The target is Mini-ribonuclease 3 from Clostridia.

Target sequence: MERFPEKYGYSLASLSESKVRELPALNLAYIGDTVYDLYIRSFLVKNNMGTVERLHRLASGAVNARAQSKAAQILSPLFTERESEIFRNGKNAKSIPPKNMSREDYSRATGLEAVIGYLYLTGDADRAAELFRIIIDHFFGGD

Starting nanobody, numbered sequentially along the chain: EVQLVESGGGVVQPGGSLRLSCVASRIISSLEIAAWYRQTPGNQRDWLATITENGKAYYADSVKGRFTVSRDNAKNTVYLQMNSLRPEDTALYYCRDETRGYWGQGTLVTVSS

The structures and binding effects described here, however plausible, are computed and have not been measured.

The first design carries E32->L in CDR1 and T52->G in CDR2. Compared with the parent, the starting nanobody, it shows a large loss of predicted affinity. In the parent, E32 forms a salt bridge with target K70, and T52 rests against target I74. The variant cannot be placed reliably on the target. Leucine cannot pair with a charge and glycine has no side chain to pack, so either could be responsible.

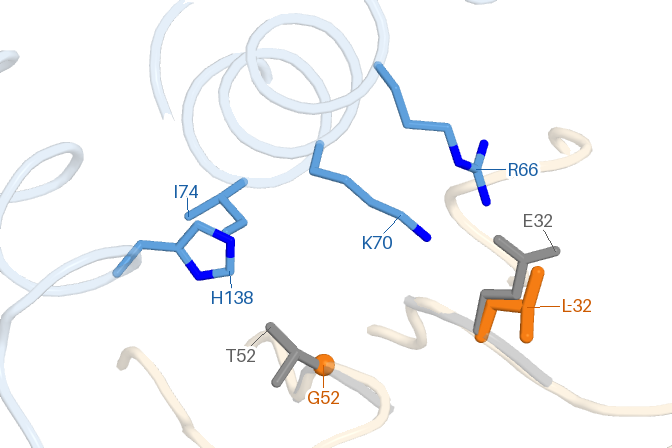
E32->L and T52->G are overlaid on the parent's pose near target R66, K70, I74 and H138, with old side chains gray, new ones orange and target residues blue. Here and below, any dashes link polar atoms that lie close in one sampled model; the text goes by what most predictions agree on, which may be fewer bonds.

For I33->V in CDR1 with K56->G in CDR2, the prediction is weaker binding. The parent's I33 lies against target K70 and Q73. Its K56 reaches target D137 and H138, forming a salt bridge with D137 and a hydrogen bond to the backbone of G142. Both substitutions shorten a contacting side chain, but no dependable pose emerges to show which matters more.

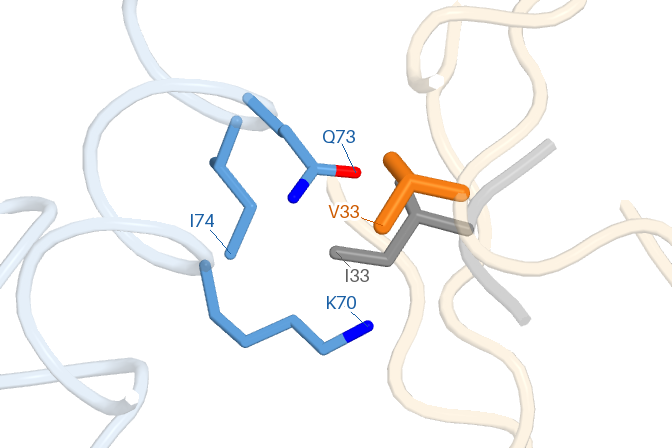
I33->V is shown with target K70, Q73 and I74.

The binder is next altered by E98->Q in CDR3, and its modelled grip tightens. E98 only grazes target Q73, P77 and R108, whereas Q98 packs against Q73 and hydrogen bonds to its backbone. The binder's T99 also settles against Q73, while K56 loses its bond to target G142. The amide can donate a hydrogen bond to a backbone carbonyl, which a charged carboxylate cannot, and this probably helps. The design becomes the parent.

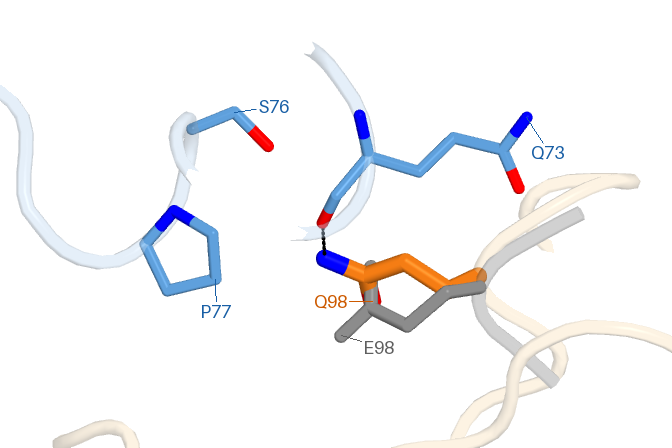
E98->Q is shown with target Q73, S76 and P77.

Relative to this parent, the binder carrying Q98->D loses predicted affinity. D98 hydrogen bonds to target Q73, and its backbone bonds to Q73 and R108, but neither it nor T99 packs against Q73 any longer. The binder's K56 also gives up its packing and salt bridge with target D137 and bonds to the H138 backbone. Polar contacts from a short, charged residue seem a poor exchange for close packing, so Q98 stays.

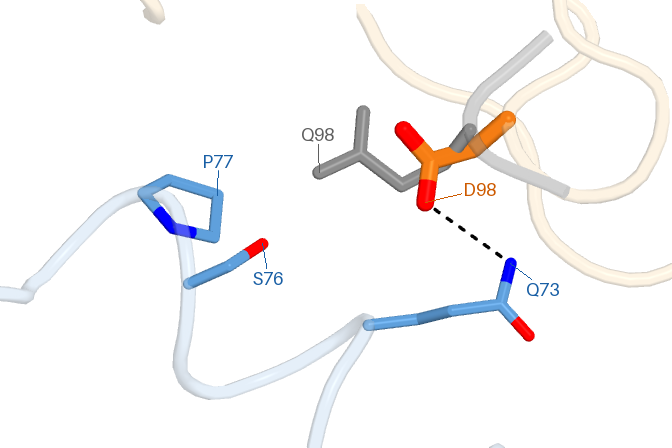
Q98->D is shown with target Q73, S76 and P77.

With I33->D and T99->Q, computed binding is much weaker. In the parent, I33 packs against target K70 and Q73, while T99 packs and hydrogen bonds with Q73 and uses its backbone to bond to target R108. The variant has no trustworthy pose. Putting a charge at a hydrophobic packing position is a plausible cause, though the longer side chain at 99 may contribute.

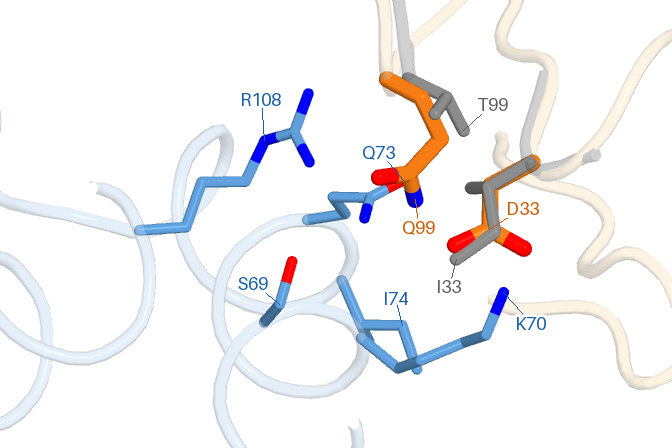
T99->Q and I33->D are overlaid on the parent's pose near target S69, K70, Q73, I74 and R108.

The next design pairs E53->T in CDR2 with T99->P, and its predicted hold loosens sharply. Threonine cannot keep the salt bridge that E53 makes with target K70. Proline lacks the hydroxyl that T99 offers target Q73, and its ring could distort the backbone that bonds to target R108. With no reliable pose, both explanations remain inferences.

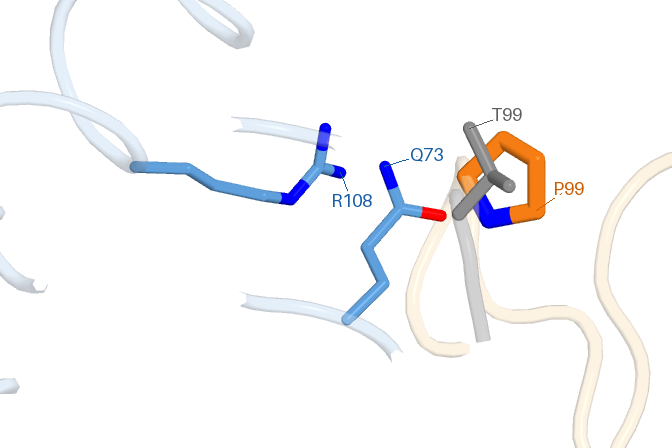
T99->P is overlaid on the parent's pose near target Q73 and R108.

The binder carrying I33->L and Y58->H shows a large drop in predicted affinity. The parent's Y58, in CDR2, lies against target I74 and I134 and hydrogen bonds to H138. Histidine is smaller and more polar, and may suit those isoleucines poorly. Leucine keeps position 33 hydrophobic but changes the shape presented to target K70 and Q73. The complex cannot be modelled with confidence, and the two effects cannot be separated.

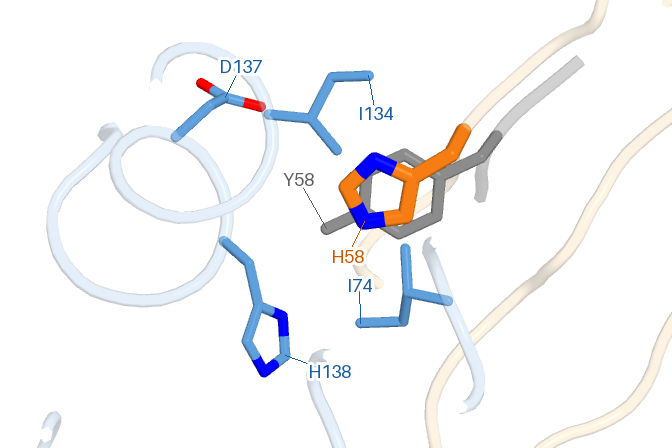
Y58->H is shown with target I74, I134, D137 and H138.

For Y58->L alone, predicted binding is about unchanged. L58 only brushes target I74 and I134 and has no bond to H138. Meanwhile the binder's K56 leaves target D137 and hydrogen bonds to the backbones of H138 and G141. The tyrosine's ring and hydroxyl thus appear dispensable here, perhaps because leucine is still hydrophobic or because the shift at K56 compensates. The parent keeps Y58.

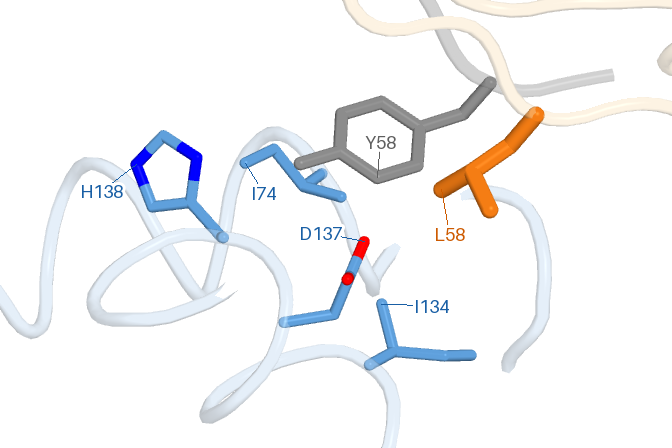
Y58->L is shown with target I74, I134, D137 and H138.

The binder is then altered by K56->R and Q98->M, which tightens its computed grip. K56 had packing, a salt bridge and a backbone hydrogen bond with target D137; R56 instead bonds to the backbone of G141, in the target's C-terminal loop. M98 trades the glutamine's contacts with target Q73 for packing against P77, and the binder's T99 stops packing against Q73. A flexible, nonpolar methionine is a reasonable match for a proline ring, but this comparison cannot divide the credit. Both substitutions pass into the new parent.

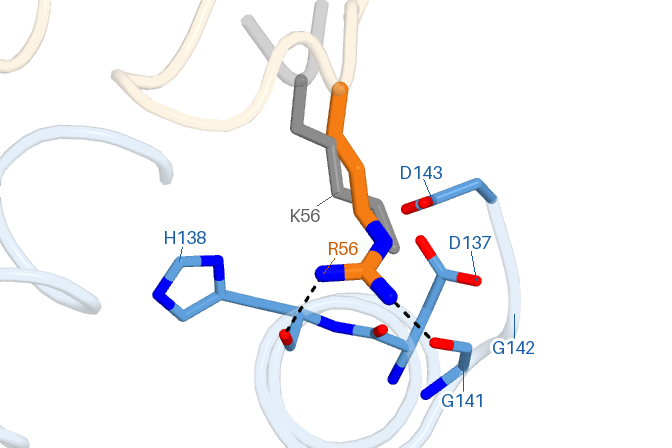
K56->R is shown with target D137, H138, G141, G142 and D143.

Against that parent, E53->Q with R56->S gives a large loss of predicted affinity. Glutamine keeps the size of E53 but lacks the charge for its salt bridge with target K70. Serine is probably too short to reach the target's G141 backbone as R56 does. No convincing pose is found, so the loss can only be assigned to the pair.

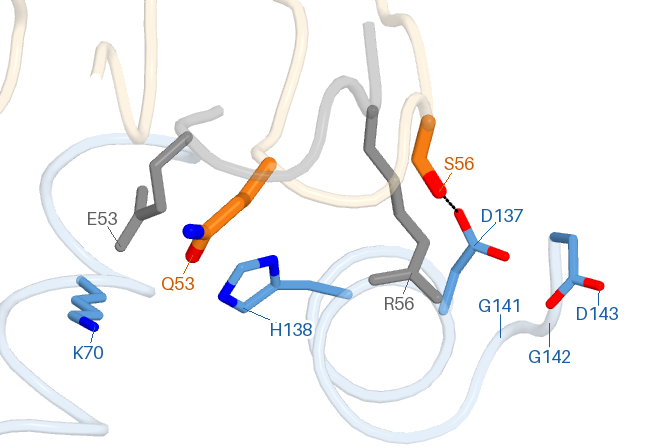
R56->S and E53->Q are shown with target K70, D137, H138, G141, G142 and D143.

For M98->Q on its own, the prediction is weaker binding. Q98 recovers its packing against target Q73 and its hydrogen bond to that residue's backbone, and the binder's T99 packs there again, but the methionine's contact with target P77 is gone. With R56 and T99 present, nonpolar packing on P77 appears to be worth more than the restored contacts. This also suggests that M98 contributed to the earlier gain, and it stays.

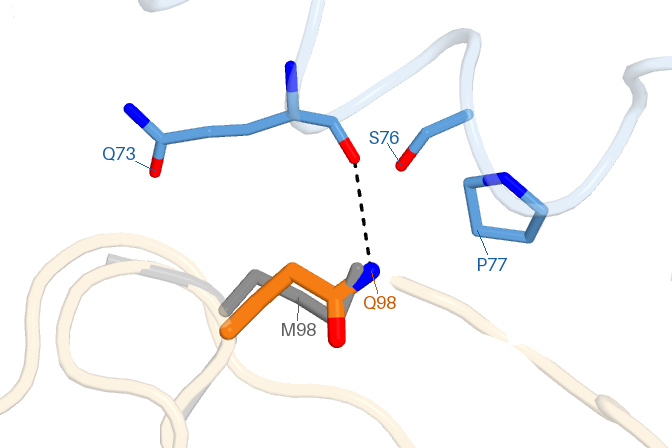
M98->Q is shown with target Q73, S76 and P77.

The next design combines Y58->L and T99->Y, and its modelled hold loosens. L58 makes only glancing contact with target I74, L78 and I134, where Y58 packed against both isoleucines. Y99 gives up the threonine's side-chain bond to target Q73, but packs against Q73 and E104, hydrogen bonds to S102, and bonds through its backbone to Q73 and R108. The binder's M98 gains a backbone bond to R108, while E32 loses its salt bridge with target K70. That loss and the looser packing at 58 may outweigh the additions, although Y58->L was tolerated in an earlier parent. Neither substitution is kept.

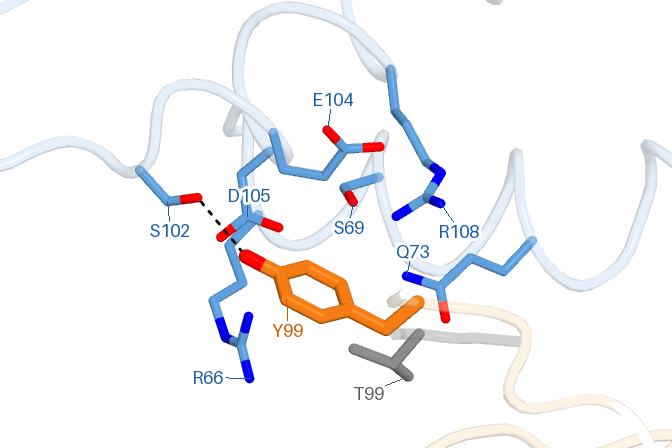
T99->Y is shown with target R66, S69, Q73, S102, E104, D105 and R108.

Compared with the same parent, the binder carrying T50->S in CDR2 shows lower predicted affinity. Threonine and serine both sit at the very edge of contact with target P77, so the contacts do not explain the result. The missing methyl group might help support the binder's own structure. T50 is retained.

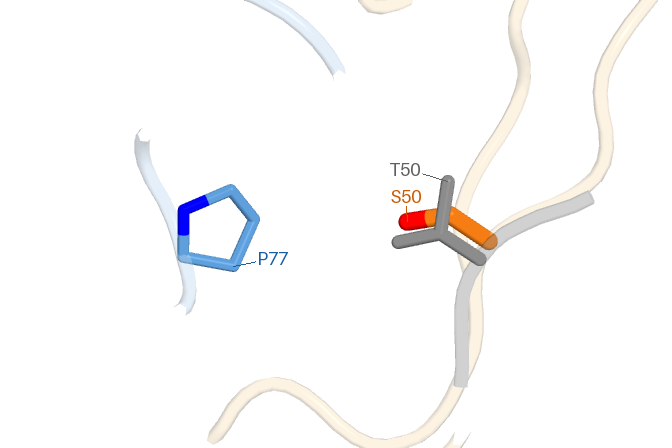
T50->S is shown with target P77.

With R56->I and T99->D, computed binding is far weaker. Isoleucine has no side-chain donor to replace the bond from R56 to the target's G141 backbone. Aspartate puts a charge where T99 hydrogen bonds to target Q73, not far from the target's acidic D105. Either change could be costly, and the pose is too uncertain to tell.

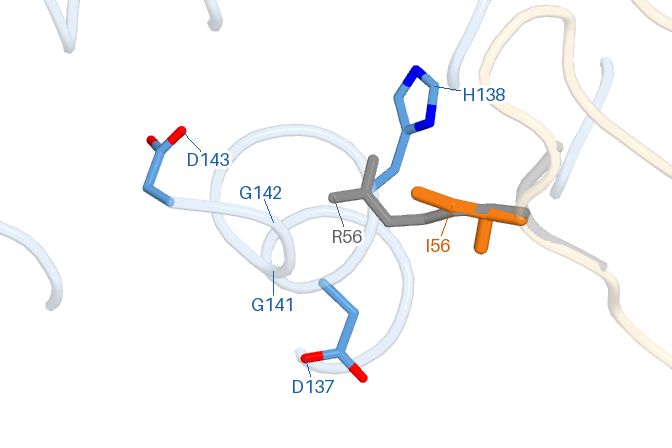
R56->I is shown with target D137, H138, G141, G142 and D143.

The binder is altered by M98->Q and T99->Y together, and its predicted grip tightens. Q98 leaves target P77 to pack against Q73, with hydrogen bonds involving both residues' backbones. Y99 drops the threonine's bond to Q73 but keeps the backbone bond to target R108, packs against K70 and D105, and hydrogen bonds to D105. The binder's Y58 gains packing against target L78, while I33 loses contact with Q73 and E53 loses its salt bridge with K70.

Because M98->Q alone is unfavorable, the tyrosine is what turns the outcome in this background. It sits differently than it did beside M98 and L58, which suggests that its value depends on the rest of the binder. Both substitutions are kept.

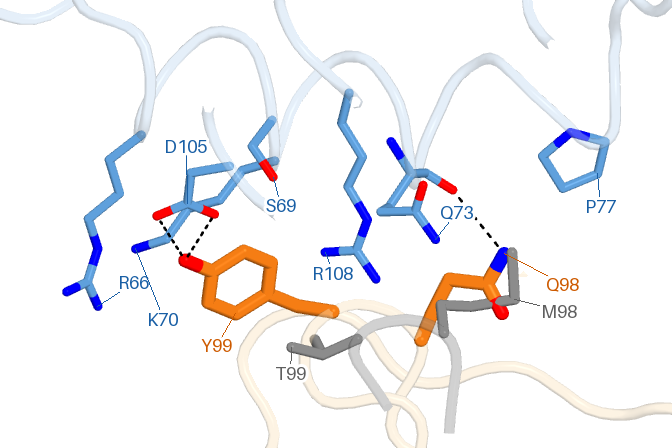
T99->Y and M98->Q are shown with target R66, S69, K70, Q73, P77, D105 and R108.

This design is the best overall. It differs from the start by K56->R, E98->Q and T99->Y, has a confidently modelled interface, and is predicted to bind far better than the starting nanobody.

Final sequence: EVQLVESGGGVVQPGGSLRLSCVASRIISSLEIAAWYRQTPGNQRDWLATITENGRAYYADSVKGRFTVSRDNAKNTVYLQMNSLRPEDTALYYCRDQYRGYWGQGTLVTVSS

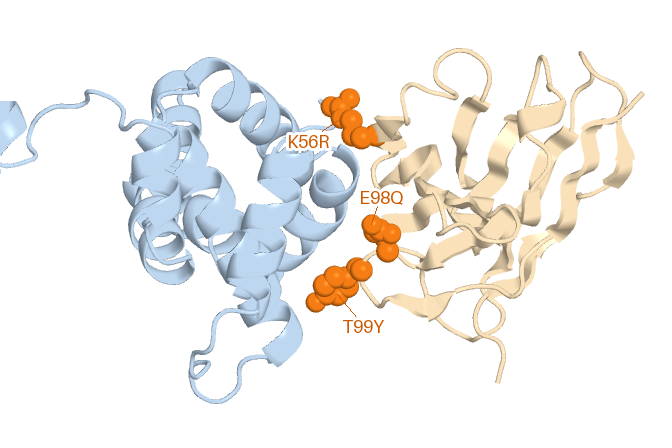
The whole final complex is shown with the target pale blue, the binder pale orange and the side chains that differ from the start as orange spheres.

The predictions favor a binder that covers the helical face formed by target K70, Q73, I74, P77 and L78, extending to I134, D105 and R108. Its hydrophobic part is met by the binder's I33, T52, Y58 and framework W47. Leucine can stand in at 58 in at least one background, while trimming T50 to serine is unfavorable. Target K70 appears to want an acidic partner, which E32 supplies; the salt bridge from E53 is absent in the best design.

In CDR3, the predictions favor a long, uncharged side chain at 98: methionine against target P77 when 99 is threonine, or glutamine against target Q73 when paired with a tyrosine that reaches K70 and D105. The backbone bond from 99 to target R108 persists in every parent and is worth preserving. A long, basic residue at 56 is the cautious choice, although R56 is not among the main final contacts.

Acidic residues at 98 are best avoided. Designs that remove the charge at 32, 53 or 56, strip the side chain at 52, replace I33, put histidine at 58, or put proline, aspartate or glutamine at 99 are also predicted to bind less well. Those substitutions are only seen in pairs, so each is a caution whose individual cost remains unknown.